The target is a VapC family toxin of a type II toxin-antitoxin system, from Bacteroidota.

Target sequence: MRYTQAHLKNQIDFWKNVFKEIIILSLDETCVDTAVLINANLKRKRKQIDLADLLIASTAVSNNLPLVTLNRKHFDRIDELSILD

Starting nanobody, numbered sequentially along the chain like the target: QVKLEESGGGSVQAGGSLRLSCAASGHTSSNALMGWFRQVPGKEREGVARILTIDDNTWYADSVRDRFTISQDNAKNTVYLQMNSLKLEDTAIYYCTLLQPDPNRPGSPIHVWGQGTQVTVSS

Computed backbone of the complex, before any changes:
Amino acid sequence: MRYTQAHLKNQIDFWKNVFKEIIILSLDETCVDTAVLINANLKRKRKQIDLADLLIASTAVSNNLPLVTLNRKHFDRIDELSILD
Amino acid sequence: QVKLEESGGGSVQAGGSLRLSCAASGHTSSNALMGWFRQVPGKEREGVARILTIDDNTWYADSVRDRFTISQDNAKNTVYLQMNSLKLEDTAIYYCTLLQPDPNRPGSPIHVWGQGTQVTVSS
């Protein structure tokens, strides 16, 4: 792979600009509380999901954000979640 | 609309006990997560205790385990926090919280906080 100093600087600047547009969401106590609420409903329906999917959904719900996913059927049982196709 | 009414705060000597109450009114769900956070000035809020109203499952912060007990009276839509063996470090503002689904607004659960009640533990 060949890189000049100018080409490398352009790649670094590109990624800096991409990261400025990305919001990183943390798992805080509100997200965990949301997960408990969602999981309780899923347990009653005997439609539990794995922990990773539960935490993803709960992060989206607690921040009032929709979820974009290629695995819609992993998440469509969650009534509290908005899914974008 | 959901409202929370807190009571039971105050001052007590170390080793003493207090009982906090939080009554929910308005359009409440049978599947709600209710409980208590606390905040010491200059520190982040921390969860104290939670109860899932539909099945009575409870969770506690490690710092209060075996000293505090959360319970509910479903007929009154009220949760209680029994605080025993109080320590100086338990001094904080205690906030009742309620988190429940909103069937009219999917993706937007209802999250309500009380006004807070001061608990002061002295030596």

All structures and effects on binding here were computed, not measured, and reflect how a prediction model judged each interface.

The first step changed the binder's Arg50 to Lys in CDR2, and predicted binding was essentially unchanged. Neither version could be placed reliably on the target, so the swap between two positive side chains said little about this position. The starting design remained the incumbent.

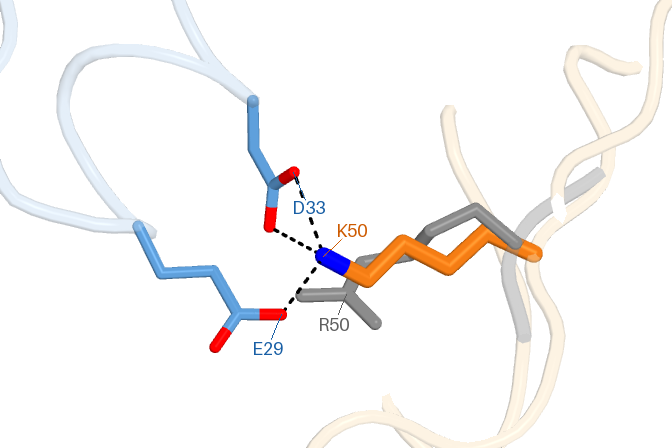
Arg50 to Lys with the target's Glu29 and Asp33, showing the old side chain in gray, the new one in orange and target residues in blue. The close-ups each come from a single predicted structure, whose polar contacts are dashed; the discussion ignores those that don't recur across predictions.

Mutating Ile54 to Arg in CDR2 and Gly107 to Glu in CDR3 gave a poorer predicted binder. The binding mode was still uncertain, so no contact could account for the decline, and both mutations were dropped.

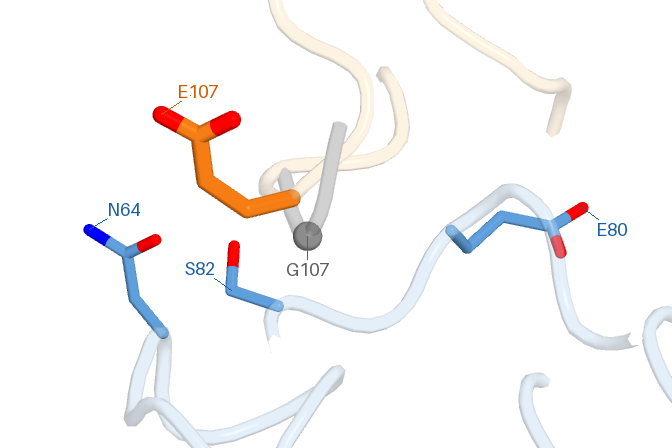
Gly107 to Glu with the target's Asn64, Glu80 and Ser82, the old binder overlaid on the new pose.

Next came Leu52 to Glu in CDR2, with Pro106 to Asn and Gly107 to Met in CDR3, a set computed to be unfavorable. Again there was no dependable interface to interpret, and the starting design stayed.

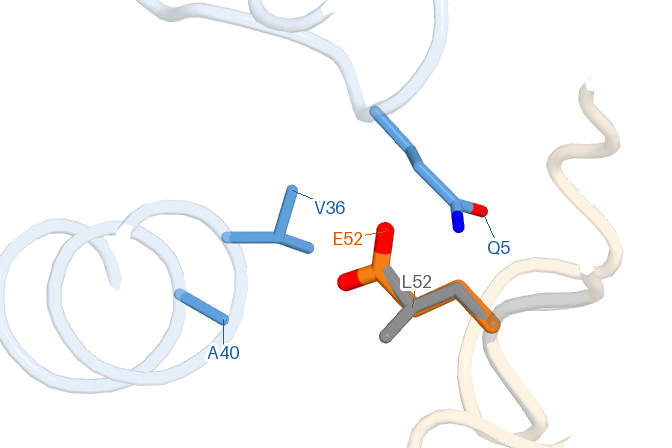
Leu52 to Glu with the target's Gln5, Val36 and Ala40, the old binder overlaid on the new pose.

Two CDR3 mutations, Leu99 to Phe and Pro101 to Phe, produced a far better predicted binder, now with a well-defined pose. Phe99 lay against the target's Thr30, Asp33 and Leu37, while Phe101 covered the target's Thr34, Leu37, Val61 and Glu80. The rings probably supplied enough nonpolar surface to anchor the loop around that exposed leucine, although this step could not divide the credit between them. The double mutant became the incumbent.

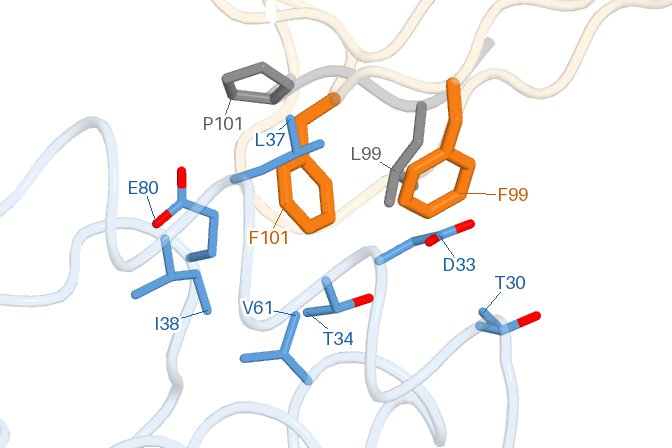
Leu99 to Phe and Pro101 to Phe with the target's Thr30, Asp33, Thr34, Leu37, Ile38, Val61 and Glu80.

Changing Phe99 to Asp was computed to be unfavorable. In place of a ring resting on the target's Thr30, Asp33 and Leu37, a carboxylate sat close to Asp33, and the binder's Asn31 also lost its packing against the target's Leu37. Charge repulsion and lost nonpolar contact were both likely costs. Phe99 was kept.

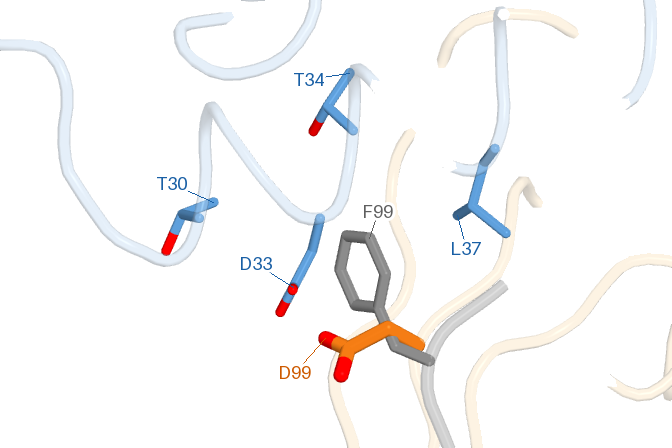
Phe99 to Asp with the target's Thr30, Asp33, Thr34 and Leu37.

In CDR1, Asn31 to Asp made a poorer predicted binder. The asparagine had leaned on the target's Leu37 and hydrogen-bonded to its backbone. Aspartate formed a salt bridge with the target's Arg44 instead, and the binder's Phe99 picked up the target's Thr34, but these apparently did not compensate. An amide can donate a hydrogen bond to a backbone carbonyl, which a carboxylate cannot. The incumbent stood.

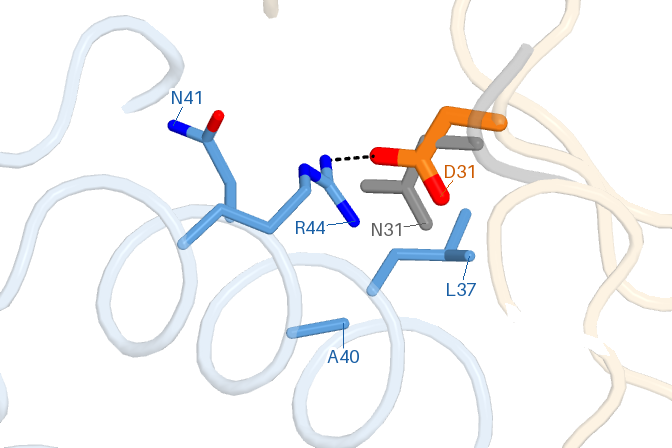
Asn31 to Asp with the target's Leu37, Ala40, Asn41 and Arg44.

With Phe101 to Arg, the design was again a poorer predicted binder and was discarded. The ring had spanned the target's Thr34, Leu37, Val61 and Glu80, whereas arginine only grazed Leu37 and Val61 and formed no salt bridge with Glu80. A flexible, charged side chain seemed a weak substitute on this largely nonpolar patch.

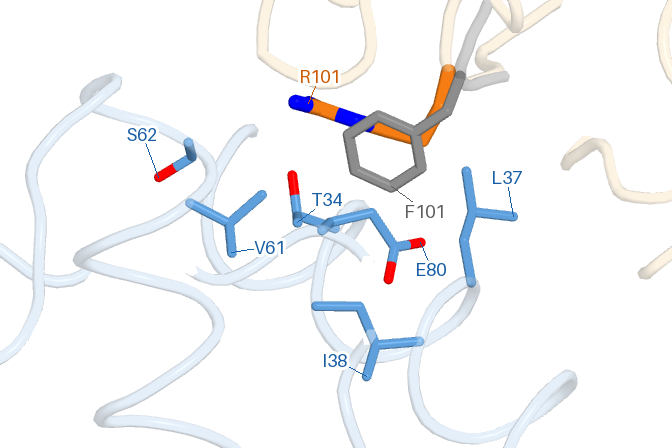
Phe101 to Arg with the target's Thr34, Leu37, Ile38, Val61, Ser62 and Glu80.

Arg50 to Asn was computed to be unfavorable. In the incumbent, Arg50 formed a salt bridge with the target's Asp33. The shorter, neutral asparagine made no lasting contact, and the binder's Leu33 came away from the target's Leu37. This suggested that position 50 needed reach and a positive charge, and arginine stayed.

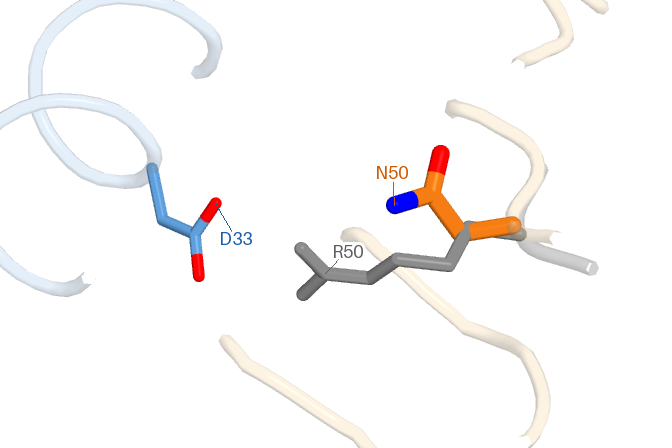
Arg50 to Asn with the target's Asp33.

The following step combined Asn31 to Ile and Ala32 to Trp in CDR1 with Phe99 to Asn, and the result was a far poorer predicted binder. All three original residues had touched the target's Leu37, Ala32 only lightly, and without them the pose could no longer be trusted. Disturbing so much around one residue plausibly removed the anchor, but no single mutation could be blamed. None was kept.

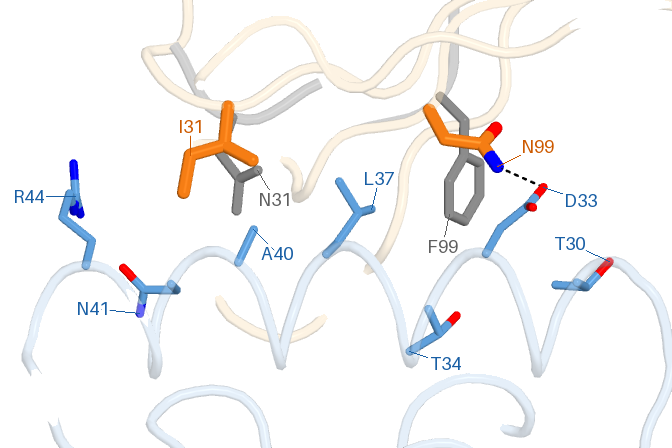
Phe99 to Asn and Asn31 to Ile with the target's Thr30, Asp33, Thr34, Leu37, Ala40, Asn41 and Arg44.

Pairing Asn31 to Lys with Leu52 to Asn was computed to be unfavorable. Lys31 gave up the backbone hydrogen bond to the target's Leu37 and lay against the target's Asn41, near the like charge of Arg44. Leu52 had rested on the target's Val36, while Asn52 merely brushed Val36, Leu37 and Ala40. The binder's Ile54 gained contact with the target's Leu37, Ala40 and Asn41, which seemingly did not offset those changes. The pair was dropped.

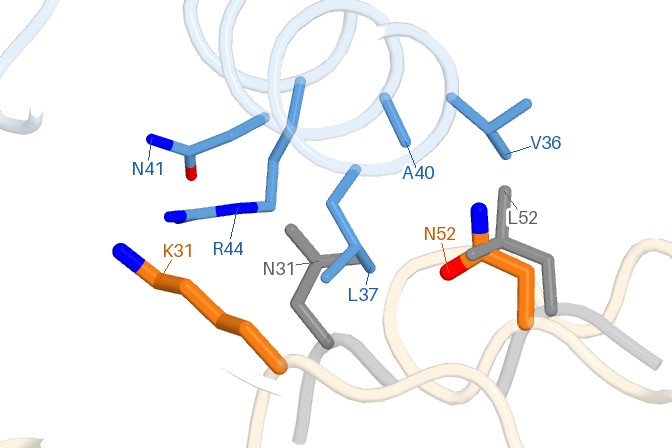
Asn31 to Lys and Leu52 to Asn with the target's Val36, Leu37, Ala40, Asn41 and Arg44.

Phe101 to Ala gave a poorer predicted binder. Of the ring's contacts with the target's Thr34, Leu37, Val61 and Glu80, only a faint touch on Leu37 survived. Because alanine removes the ring without adding a charge, this was good evidence that the packing itself mattered, and Phe101 was retained.

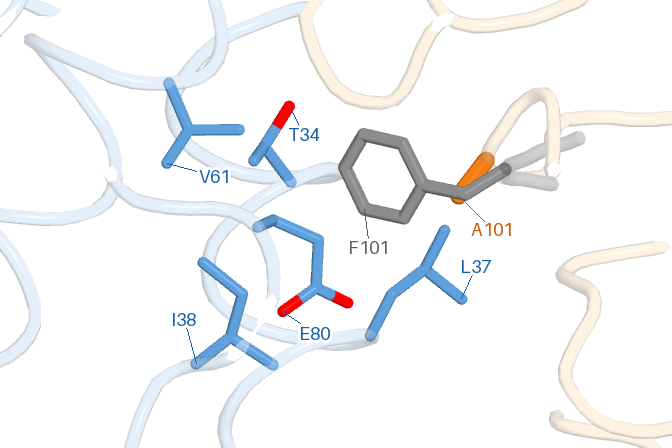
Phe101 to Ala with the target's Thr34, Leu37, Ile38, Val61 and Glu80.

Enlarging Ile54 to Trp was computed to be unfavorable. Tryptophan kept isoleucine's contact with the target's Arg44 and added the target's Ala40, but the binder's Asn31 no longer nestled against the target's Leu37. The extra bulk may have shifted the neighboring loop at a cost greater than the local gain. Ile54 stayed.

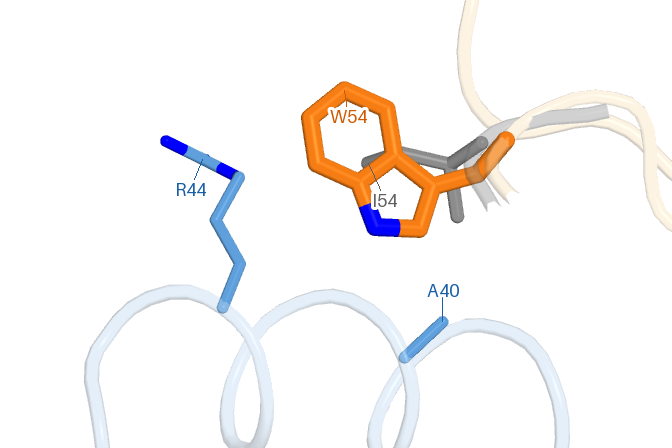
Ile54 to Trp with the target's Ala40 and Arg44.

A poorer predicted binder also came from Phe99 to Trp. The indole met the target's Thr30, Asp33 and Leu37 just as the phenyl ring had, so its own contacts did not explain the result. The binder's Asn31 again lost its packing on the target's Leu37, perhaps because the larger ring altered the fit. The incumbent was unchanged.

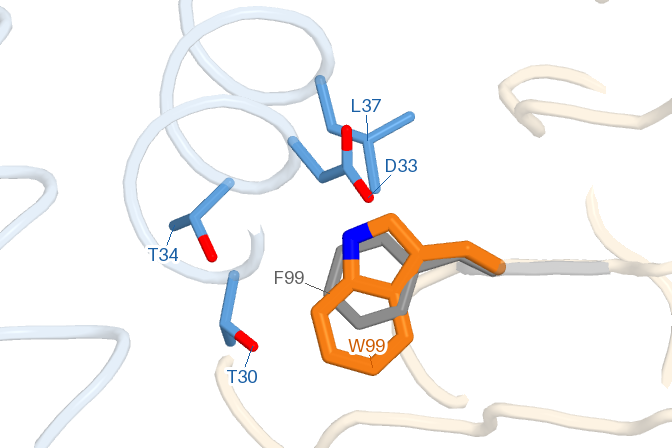
Phe99 to Trp with the target's Thr30, Asp33, Thr34 and Leu37.

Phe99 to Leu and Phe101 to Pro, made together with Ile110 to Glu in CDR3, were computed to be strongly unfavorable. Leu99 reached only the target's Asp33 and Leu37, Pro101 only Leu37, and position 110 had no stable contact before or after. The binder's Asn31 and Leu33 lost their packing on the target's Leu37, while its Phe37, Arg50 and Gly47 backbone engaged the target's Glu29. The binder seemed to have shifted without its two rings, though Glu110 may also have contributed. The set was rejected.

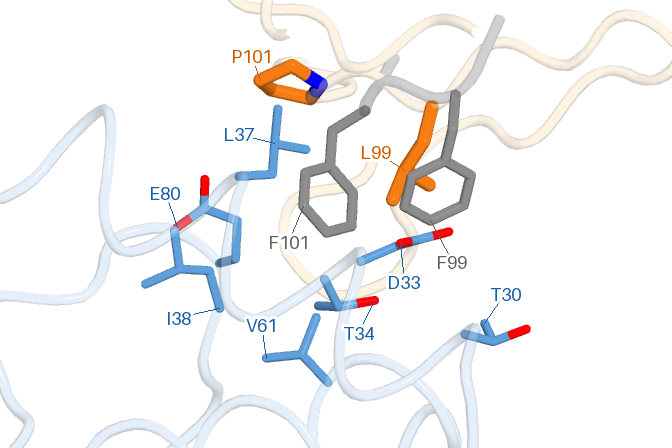
Phe99 to Leu and Phe101 to Pro with the target's Thr30, Asp33, Thr34, Leu37, Ile38, Val61 and Glu80.

Introducing Asn31 to Tyr and Gly107 to Ile yielded a far poorer predicted binder. Asn31 had been hydrogen-bonded to the target's Leu37 backbone, and Gly107 had skimmed the target's Val61 and Glu80, but the mutant had no reliable pose. Replacing Asn31 had accompanied a decline each time, which made it a suspect, although the branched isoleucine could also have strained CDR3. Neither was adopted.

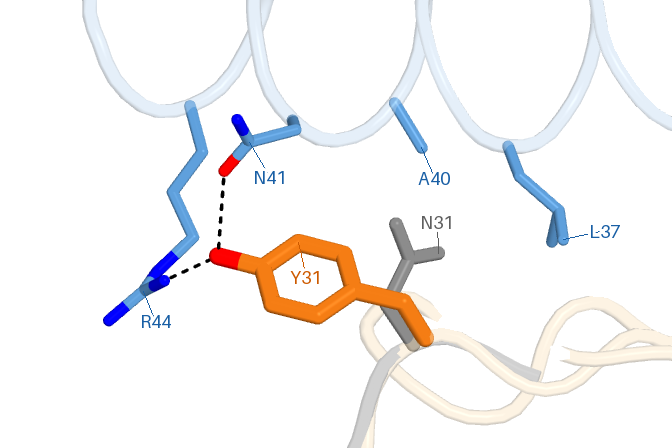
Asn31 to Tyr with the target's Leu37, Ala40, Asn41 and Arg44.

Gly107 to Lys was computed to be favorable. Where glycine had offered only glancing contact, lysine lay along the target's Glu80, and the design improved even though the binder's Phe101 lost touch with the target's Thr34. The long side chain probably helped by adding contact, and its charge would suit an acidic neighbor, though no salt bridge was modelled. This became the incumbent.

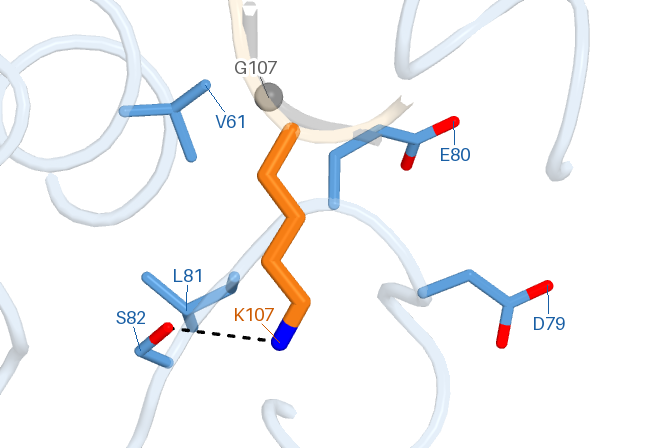
Gly107 to Lys with the target's Val61, Asp79, Glu80, Leu81 and Ser82.

Three CDR3 mutations, Phe99 to Arg, Lys107 to Arg and Ser108 to Arg, together made a poorer predicted binder. Arg99 hydrogen-bonded to the target's Thr30 and formed a salt bridge with Asp33, but gave up the ring's contacts with Thr34 and Leu37. Arg107 stayed against the target's Glu80 and added hydrogen bonds to Ser82 and the Asp79 backbone, while Arg108 lost serine's light touch on the target's Asn64. Elsewhere, the binder's Asn31 and Leu33 lost packing on the target's Leu37 and Val36, respectively. The new polar bonds apparently could not replace the nonpolar contact, and the incumbent held.

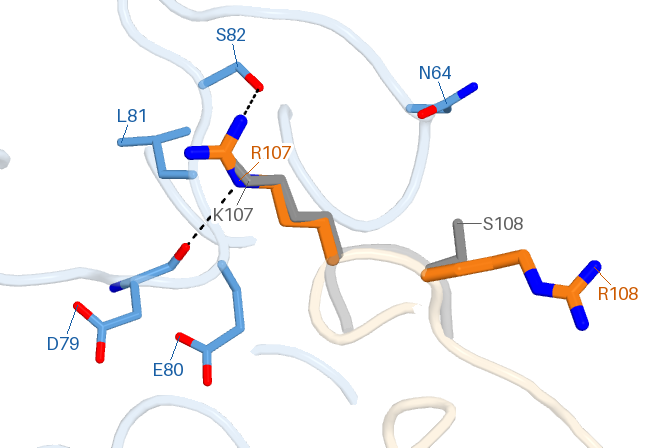
Lys107 to Arg and Ser108 to Arg with the target's Asn64, Asp79, Glu80, Leu81 and Ser82.

Arg50 to Lys and Trp59 to Ile in CDR2, with His111 to Arg in CDR3, gave a better predicted binder. Arg50 had paired only with the target's Asp33, whereas Lys50 lay against that residue and formed salt bridges with both it and the target's Glu29. Arg111 added its own salt bridge to the target's Asp33, where histidine had made no consistent contact. Position 59 only brushed the target's Val36 either way. The binder's framework Phe37 and its Pro109 also gained contact with the target's Glu29 and Val61, respectively. Better charge pairing was a plausible cause, but none of these mutations was tested alone on this incumbent. All three were carried forward.

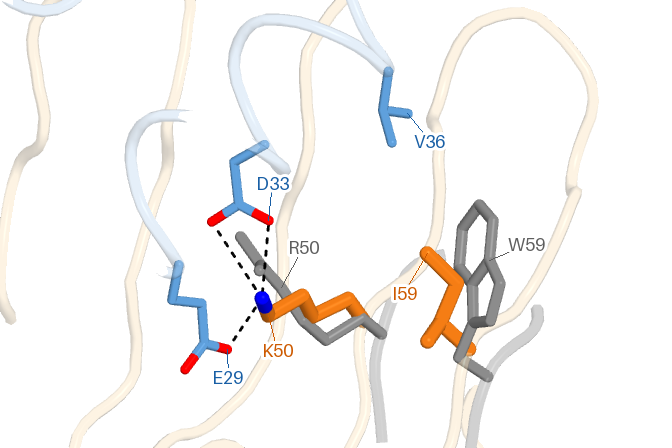
Arg50 to Lys and Trp59 to Ile with the target's Glu29, Asp33 and Val36.

That design was the best overall, a far better predicted binder than the start and one with a confidently modelled interface. It carried Arg50 to Lys, Trp59 to Ile, Leu99 to Phe, Pro101 to Phe, Gly107 to Lys and His111 to Arg.

Final sequence: QVKLEESGGGSVQAGGSLRLSCAASGHTSSNALMGWFRQVPGKEREGVAKILTIDDNTIYADSVRDRFTISQDNAKNTVYLQMNSLKLEDTAIYYCTLFQFDPNRPKSPIRVWGQGTQVTVSS

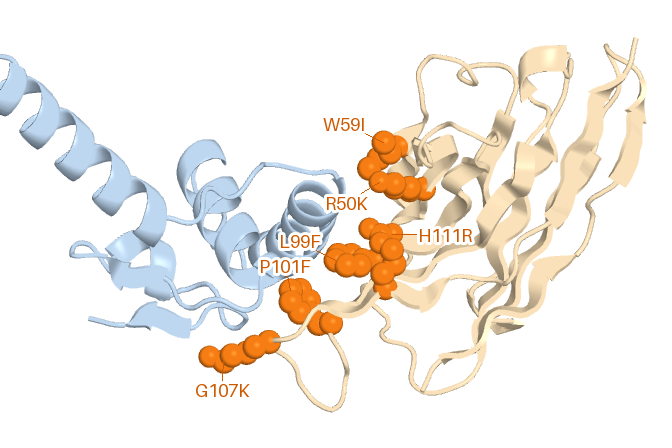
The final complex, with the target in pale blue, the binder in pale orange and the side chains that differ from the start as orange spheres.

For this target, the predictions favored nonpolar cover around its Leu37, supplied by phenylalanines at binder positions 99 and 101. In the final model, Phe99 met the target's Thr30, Asp33, Thr34 and Leu37, and Phe101 met its Leu37, Ile38, Val61 and Glu80. The binder's Leu33 and Leu52 covered the target's Val36, and its Ile54 rested on the target's Arg44. Position 31 did best as asparagine, whose neutral amide hydrogen-bonded to the target's Leu37 backbone and Asn41. Around this core, the predictions favored long, positive side chains facing the target's acids: Lys50 at Glu29 and Asp33, Arg111 at Asp33, and Lys107 beside Glu80.

They disfavored an acid near the target's Asp33, a short neutral residue at binder position 50, tryptophan at 54 or 99, and a small or charged residue in place of either phenylalanine. Above all, they argued against trading contact with the target's Leu37 for a salt bridge, since added charge accompanied a predicted gain only when both rings and Asn31 stayed in place.